The target is bacterial adenosylmethionine decarboxylase.

Target sequence: MREKCRVETRRRQVVVRHLAAKLMGCPPTLLNDPDAVSSVLDRVTEVVQMTFLERVSHRFSPQGVSVVYLLAESHIAVHTWPECGMVDIEIVTCNPESDVMAGLQEAMRLFSASECDHRVWVFTHDY

Starting minibinder: GKIIFKSKGEMKKYAQEMIEKMKEKIKNSGKNSKEIIEFINKIIKVFNKKENYFVFFSVLESLLSRLPGFDFDEIYEDFYKIFFFVFFR

The two are predicted to dock like this:
Amino acid sequence: MREKCRVETRRRQVVVRHLAAKLMGCPPTLLNDPDAVSSVLDRVTEVVQMTFLERVSHRFSPQGVSVVYLLAESHIAVHTWPECGMVDIEIVTCNPESDVMAGLQEAMRLFSASECDHRVWVFTHDY
Amino acid sequence: GKIIFKSKGEMKKYAQEMIEKMKEKIKNSGKNSKEIIEFINKIIKVFNKKENYFVFFSVLESLLSRLPGFDFDEIYEDFYKIFFFVFFR
């Protein structure tokens, strides 16, 4: 959070949090089913307190699923690799109430991941 | 260095040119290229309804991480330059 200077009239600022994670050790059971992946994203969306607007999904040949949720606060994306038991997930939000690490933990639980690599960065946009 | 756009129109034009370059590279990859391009087009179509440009580019970056053999470090840096500096001009 950034302190405002009292001599300024008003500054408008957007703060965006971006979590990117690679989940590993995921059983393949859910990973090739776009509806199952979407059900996980429904739960993650609830945990991070974001509002669903639209989604786009695709099942690749011979396997693998991508699902992207457009949310009022930004988006969540998942890409699966059933052949390696891997899931890439990104959670991007401008809502300060969104706990992206809690969202990652819920995704790990629902995909049954045994480990993950993740990063979080924050960028600020003044307008 | 830094890329500075003088208008939203210039930024949109630059983003479209980058997307077309990515599609051409995907066409030459030979693996699932039509499916990947189709999915990219679906995402662009859905998010073009949204007026928030940084969301648009963040989602494109997320989707493009799935592309095999693509150098995302170069594109990722341009993404953040577009995001970070457009609104200071």
């Amino acid at each position: 959070m950034r302190e405002k200077c009292r001599v300024e009239t008003r500054r408008r600022q957007v703060v965006v949090r971006h979590l990117a994670a690679k989940l590993m050790g995921c059983p393949p059971t859910l990973l090739n089913d776009p509806d199952a992946v979407s059900s996980v994203l429904d739960r993650v969306t609830e945990v991070v307190q974001m509002t669903f607007l639209e989604r786009v999904s695709h099942r690749f040949s011979p396997q693998g699923v991508s699902v992207v949720y457009l949310l009022a606060e930004s988006h969540i994306a998942v890409h699966t690799w059933p052949e390696c038991g891997m899931v890439d997930i990104e959670i991007v939000t401008c809502n300060p109430e969104s706990d992206v690490m809690a969202g990652l933990q819920e995704a790990m639980r629902l995909f049954s991941a045994s480990e993950c690599d993740h990063r979080v960065w924050v960028f600020t946009h003044d307008y | 260095g830094k890329i500075i756009f003088k208008s939203k129109g210039e930024m949109k034009k630059y983003a479209q040119e980058m997307i077309e370059k990515m599609k051409e590279k995907i066409k030459n990859s030979g693996k699932n290229s039509k499916e990947i391009i189709e999915f990219i087009n679906k995402i662009i179509k859905v998010f073009n309804k949204k007026e928030n440009y940084f969301v648009f580019f963040s989602v494109l970056e997320s989707l493009l991480s799935r592309l095999p053999g693509f150098d995302f470090d170069e594109i990722y840096e341009d993404f953040y330059k577009i995001f970070f500096f457009v609104f200071f001009r």

All structures and binding outcomes here are computational predictions, and none has been measured.

## Round 1: K42R and F87L

The starting binder is our first reference. Its K42, on helix 2, rests against the target's V56, while its F87, on helix 4, has no steady partner. What do K42R and F87L do?

Result: Predicted affinity holds about level, so the reference stays. R42 keeps the old contact and adds hydrogen bonds to the target's H58 and S57 backbone, while L87 meets target V14 and V16. Extra contacts alone do not guarantee a gain.

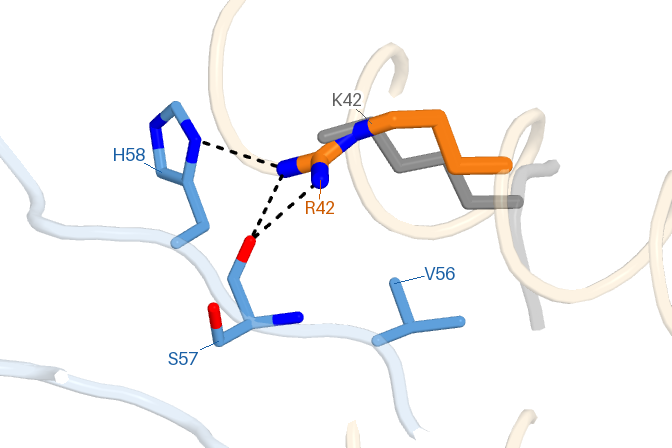
K42R beside target V56, S57 and H58, with the old side chain gray, the new one orange and target residues blue. Only one of the repeated predictions is pictured each time, with dashes for its possible hydrogen bonds; the description keeps to bonds found in a majority of the models.

## Round 2: K13E, Y80K and F87L

The binder's Y80, on helix 4, touches target F123; its K13, on helix 1, and F87 make no lasting contact. How do K13E, Y80K and F87L fare?

Result: The calculation finds little difference, and the swaps are dropped. K80 loses target F123, L87 reaches target V16, and E13 remains unengaged. Gains and losses may cancel.

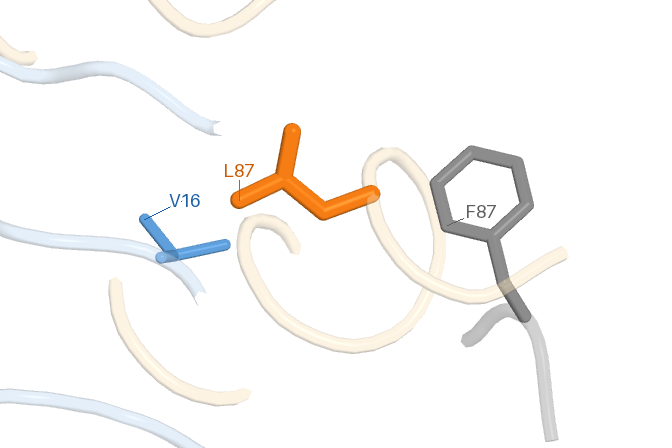
F87L near target V16, with the old binder overlaid on the new pose.

## Round 3: V46I and F87L

On binder helix 2, V46 sits against the target's E54 and V56. What if V46I enlarges it, alongside F87L?

Result: The pair comes out behind in the prediction, with no reliable placement on the target. F87L appeared in both neutral rounds, so suspicion falls on isoleucine's extra bulk.

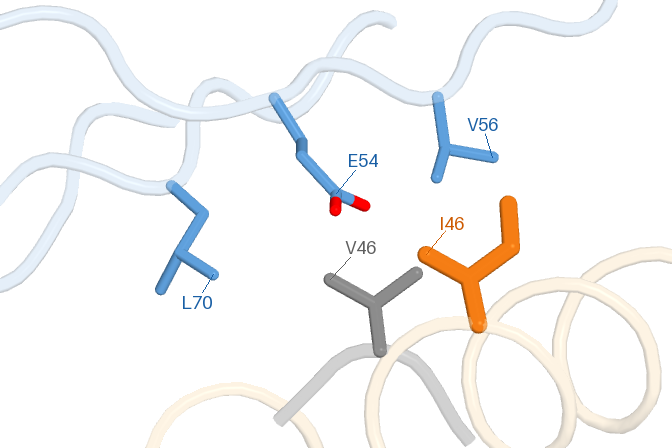
V46I with target E54, V56 and L70.

## Round 4: E35Y and E61T

The binder's E35, on helix 2, touches target F60 and hydrogen-bonds to the backbone of target S61. Its E61, on helix 3, lies near the target's similarly charged E90. What happens with E35Y and E61T?

Result: Predicted affinity falls, and the binding geometry becomes uncertain. Losing E35's hydrogen bond may outweigh any relief from charge repulsion.

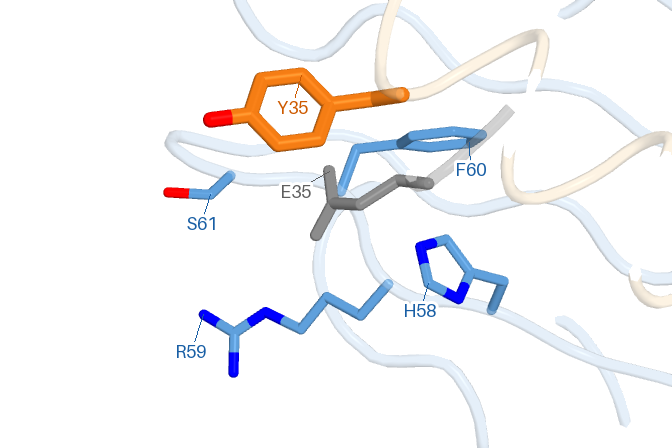
E35Y near target H58, R59, F60 and S61.

## Round 5: I36L and F39T

Along binder helix 2, I36 touches target F60, and F39 nestles among target V56, S57, H58, S66 and V68. Where do I36L and F39T take the design?

Result: Far behind in the prediction, with no dependable model of the complex. Threonine is probably too small to replace the ring, though I36L could contribute.

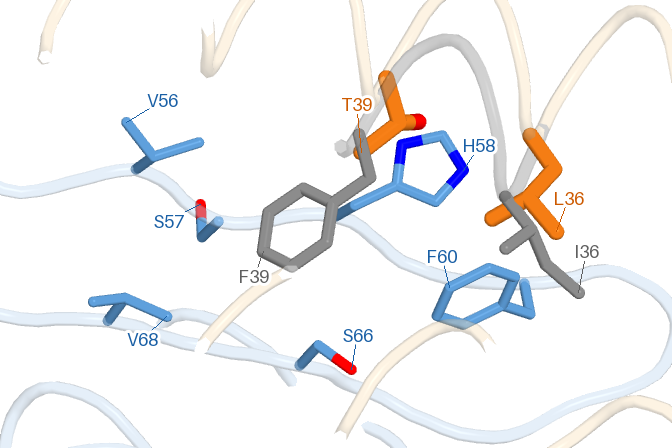
F39T and I36L among target V56, S57, H58, F60, S66 and V68.

## Round 6: F47Y and F83V

The binder's F47, on helix 2, leans on target V68 and L70, while its F83, on helix 4, has no regular partner. What comes of F47Y with F83V?

Result: The calculation disfavors them and cannot place the binder with confidence. Tyrosine's hydroxyl may be unwelcome on this greasy patch.

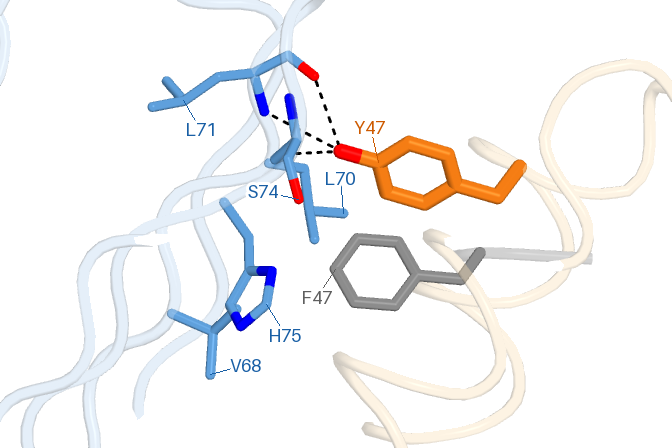
F47Y near target V68, L70, S74 and H75.

## Round 7: F47K, Y80L and F83W

F47K puts a charge where the binder meets target V68 and L70. Y80L changes the residue touching target F123, and F83W enlarges an unengaged ring. How does the trio compare?

Result: Predicted affinity drops, and the new contacts are unclear. Lysine on a nonpolar surface is a plausible cause, but its effect is not isolated.

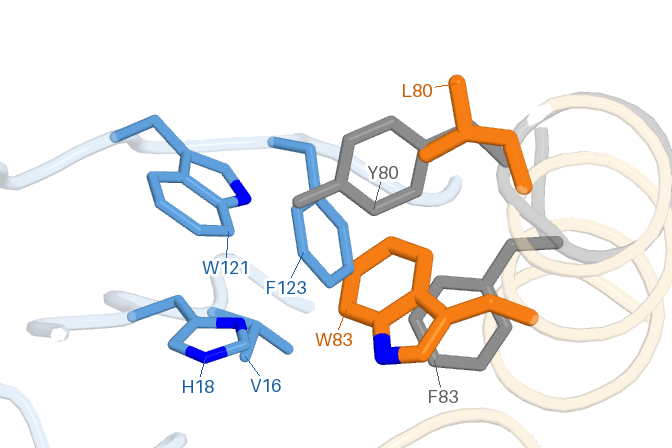
F83W and Y80L overlaid on the earlier pose, near target V16, H18, W121 and F123.

## Round 8: E61K and S62D

On binder helix 3, S62 hydrogen-bonds to target E90 and, through its backbone, to target H79. What if S62D is paired with E61K, reversing the neighboring charge?

Result: This variant is disfavored by the calculation and finds no convincing fit. Aspartate may recreate the repulsion with target E90 that lysine would remove.

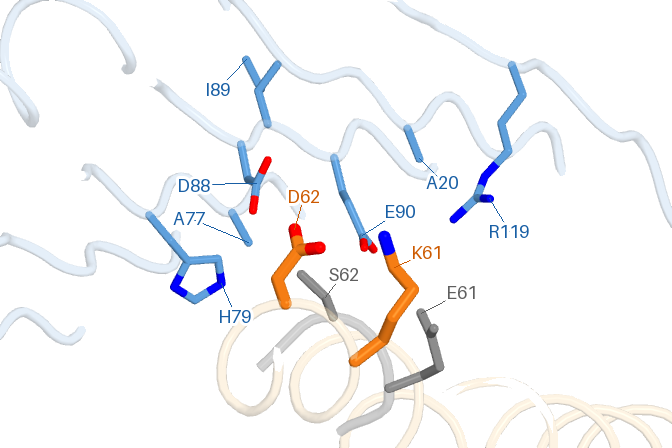
S62D and E61K overlaid on the earlier pose, near target H79, D88 and E90.

## Round 9: E35R, F39Y and E61S

The binder's E35 touches target F60 and S61, its F39 fills the patch around target V56 and V68, and its E61 neighbors target E90. What do E35R, F39Y and E61S bring?

Result: A fall in predicted affinity. Without a trustworthy structure, a lost hydrogen bond at position 35 and a buried hydroxyl at 39 are only candidate explanations.

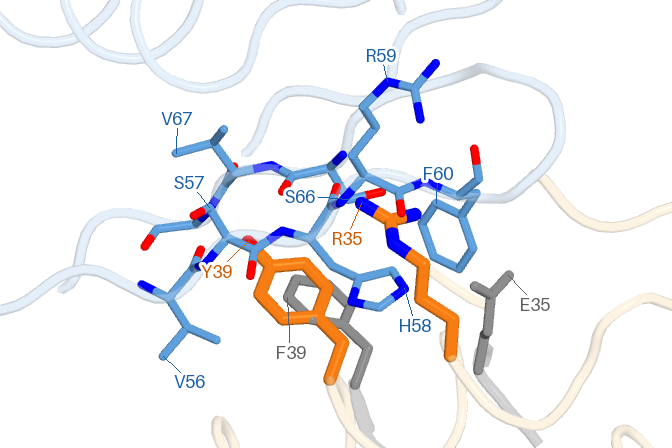
F39Y and E35R overlaid on the earlier pose, near target V56, H58, F60 and V68.

## Round 10: E35W and S62T

E35W places a large ring by the target's F60–S61 loop, and S62T adds a methyl where serine bonds to target H79 and E90. How does the calculation respond?

Result: It puts the variant behind and leaves its orientation unresolved. Either swap could disturb a hydrogen bond.

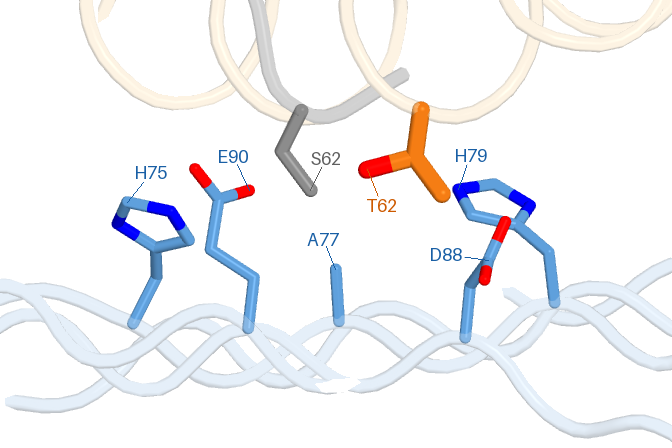
S62T near target H75, A77, H79 and E90.

## Round 11: L67R and F88S

Neither the binder's L67, in a loop, nor its F88, on helix 4, steadily touches the target. What follows from L67R and F88S?

Result: Predicted affinity rises, and both swaps enter the reference. S88 touches target Y127, while R67 has no steady partner. Elsewhere, binder E38 and K42 engage target H58 and binder F79 meets target H75, although some contacts disappear, including binder S62's bond to target E90. The binder may be settling differently, but neither swap can take sole credit.

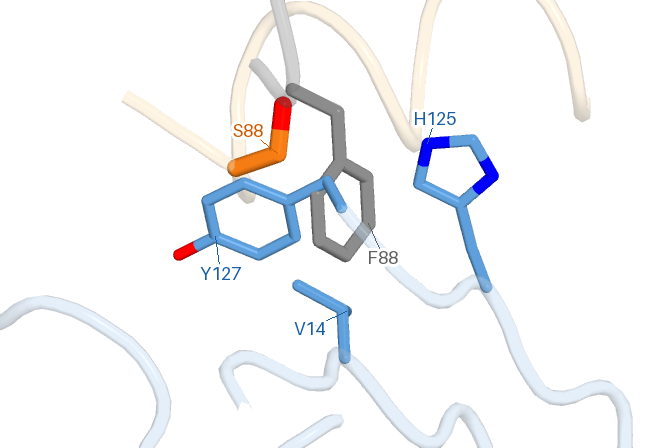
F88S near target V14, H125 and Y127, with the old binder overlaid on the new pose.

## Round 12: K50Y and F83K

In the new reference, K50 on helix 2 touches target E54, and F83 now rests on target V16 and S74. What about K50Y and F83K?

Result: They come out behind in the prediction. Y50 contacts target L53, E54 and L70 and hydrogen-bonds to that glutamate, while K83 shifts to target F123. Giving up F83's nonpolar packing, or K50's charge beside an acid, may cost more than these contacts return.

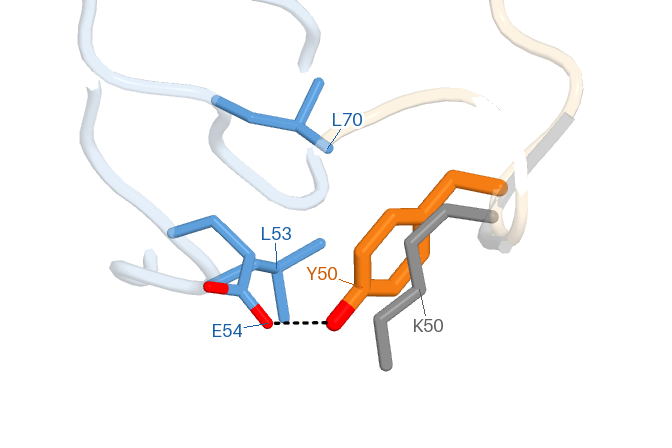
K50Y with target L53, E54 and L70.

## Round 13: E35L and K42Q

The binder's E35 still bonds to the target's S61 backbone. Its K42 touches target V56 and bonds to target H58 and the S57 backbone. How do E35L and K42Q perform?

Result: Predicted affinity falls sharply, and no clear binding arrangement emerges. Leucine's side chain cannot hydrogen-bond and glutamine is shorter than lysine, so both polar anchors may be weakened.

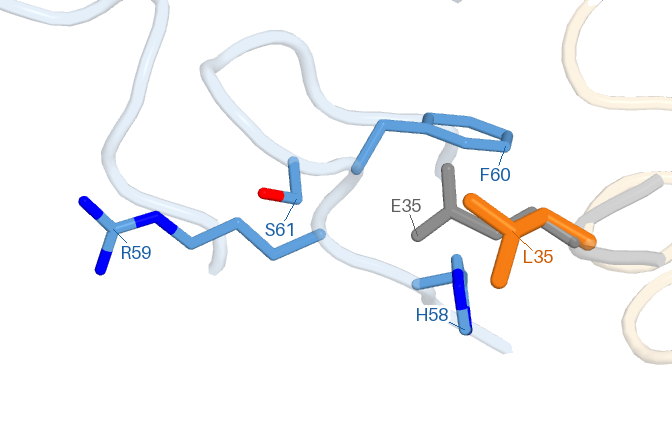
E35L beside target H58, R59, F60 and S61.

## Round 14: F39R and V55Y

F39R replaces the binder's ring on the target's V56–V68 patch, and V55Y enlarges a helix 3 residue touching target H75. Which way does the prediction move?

Result: The pair is strongly disfavored, with no credible modelled complex. Burying a charge is probably costly, and every tested replacement of F39 has accompanied a loss, though V55Y might also crowd the interface.

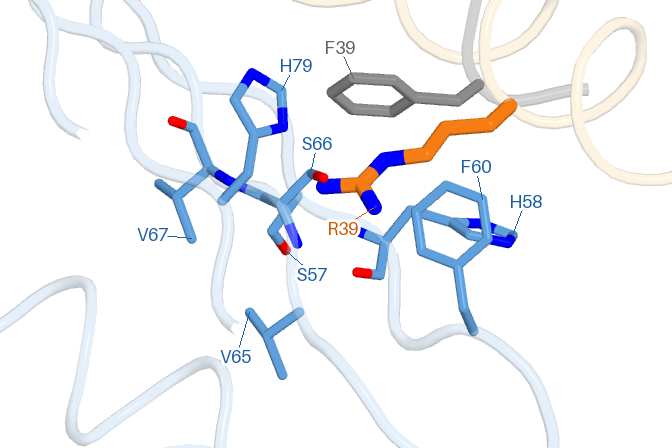
F39R overlaid on the earlier pose, near target S57, H58, F60 and S66.

## Round 15: E38P and K50E

On binder helix 2, E38 touches target H58 and K50 touches target E54. What is the effect of E38P and K50E?

Result: Predicted affinity declines. Neither new residue keeps a steady target contact. Proline may distort the helix, and glutamate may be repelled by target E54.

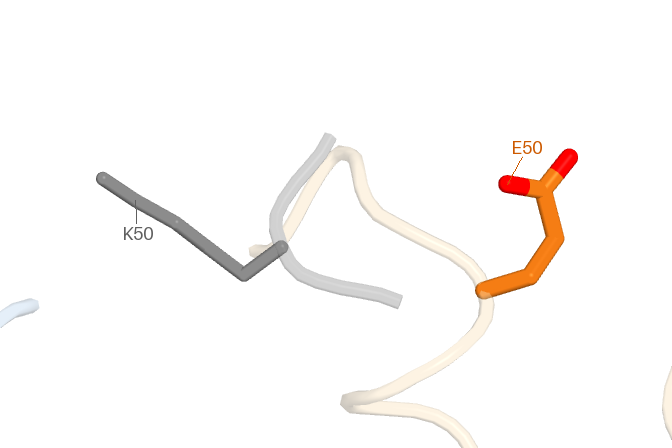
K50E with the old binder overlaid on the new pose and no target residue near enough to draw.

## Round 16: E35V, F47Y and S88Q

The binder's E35 holds the target's F60–S61 loop, its F47 covers target E54, V56, V68 and L70, and its S88 touches target Y127. Where do E35V, F47Y and S88Q land?

Result: Far behind in the prediction, with contacts too uncertain to read. Both F47Y and changes to E35 featured in earlier losses, making them the likelier causes.

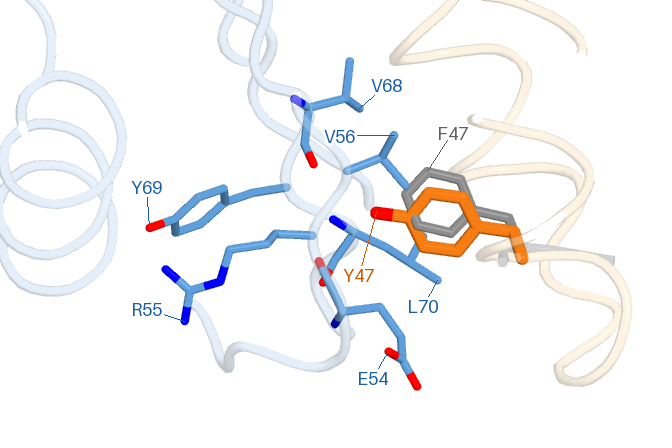
F47Y overlaid on the earlier pose, near target E54, V56, V68 and L70.

## Round 17: F47V and N52M

F47V shrinks that same ring over target E54, V56, V68 and L70, while N52M changes a binder loop residue touching target L70. What happens?

Result: Predicted affinity rises substantially, and this becomes the reference. V47 only grazes target L70, but M52 lies against target L70 and S74, and binder V46 and V55 also close in on that leucine. A smaller nonpolar residue at 47 may let its neighbors pack better, or methionine may supply the gain.

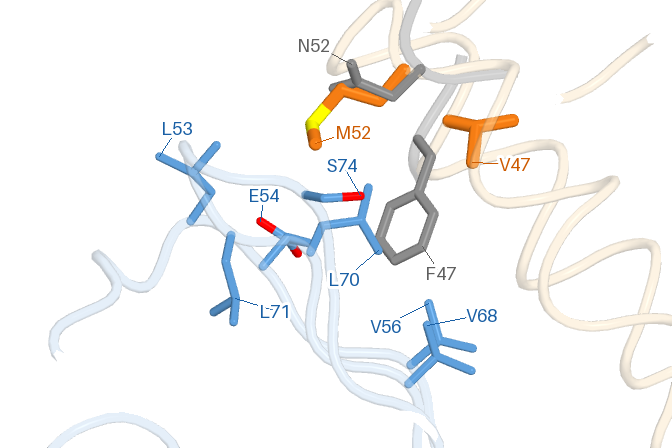
F47V and N52M among target L53, E54, V56, V68, L70 and S74.

## Round 18: R66N, Y80L and F84V

The binder's loop residue R66 now lacks a steady partner. On helix 4, Y80 touches target V16 and F123 and bonds to target W121, while F84 covers target V14, V16, F123 and H125. How do R66N, Y80L and F84V compare?

Result: They come out ahead in the prediction and are kept. L80 retains target F123, V84 retains target H125, and N66 stays unengaged. Binder Y76 gains packing and a hydrogen bond with target H18, suggesting that smaller side chains let helix 4 reseat.

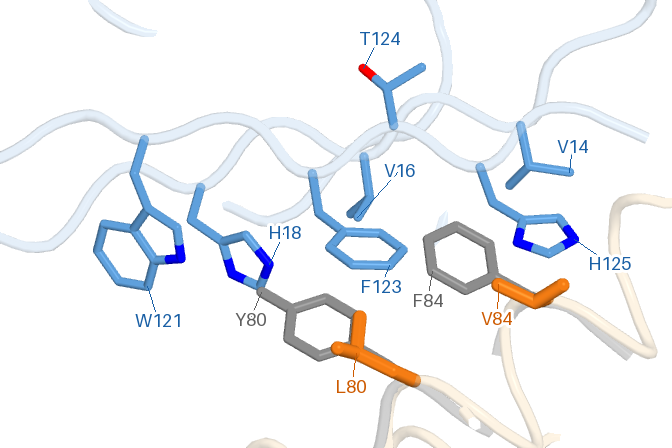
F84V and Y80L near target V14, V16, H18, W121, F123 and H125.

## What the predictions favor

The best design comes from round 18. It carries F47V, N52M, R66N, L67R, Y80L, F84V and F88S, and is far ahead of the start in the prediction.

Final sequence: GKIIFKSKGEMKKYAQEMIEKMKEKIKNSGKNSKEIIEFINKIIKVVNKKEMYFVFFSVLESLLSNRPGFDFDEIYEDFLKIFVFVFSR

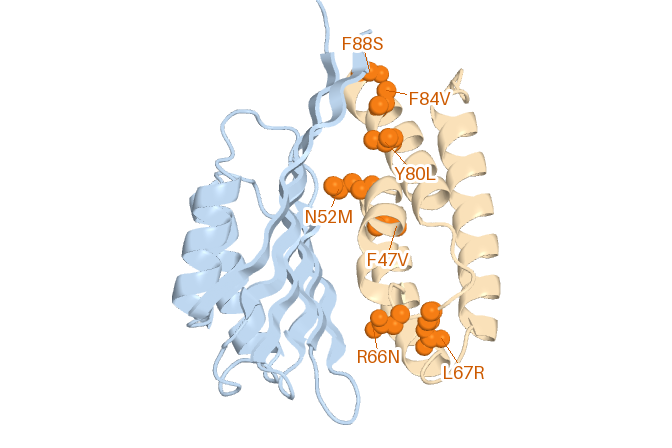
The final complex, with the target pale blue, the binder pale orange and side chains changed from the start shown as orange spheres.

The predictions favor nonpolar packing across the target's strands, edged with polar contacts. Keep phenylalanine at binder position 39, against target V56, H58, F60 and V68. Surround target L70 with binder V46, M52 and V55, accompanied by a small nonpolar residue at 47. On helix 4, the favored design combines compact L80, V84 and S88, facing target F123, H125 and Y127, with the rings of F83 and F87 near target V14.

Among polar contacts, it retains binder E35 at the target's S61 backbone, a positive hydrogen-bond donor at 42 for target S57 and H58, and lysines at 49 and 50 beside target E54. Binder S62 bonds to target H79, and binder Y76 to target H18 and W121.

The calculation disfavors designs that replace binder E35, F39, E61 or S62, put tyrosine or lysine at 47, enlarge V46, or combine proline at 38 with an acid at 50. Because every swap came with others, these preferences are firmer for the combinations than for any single residue.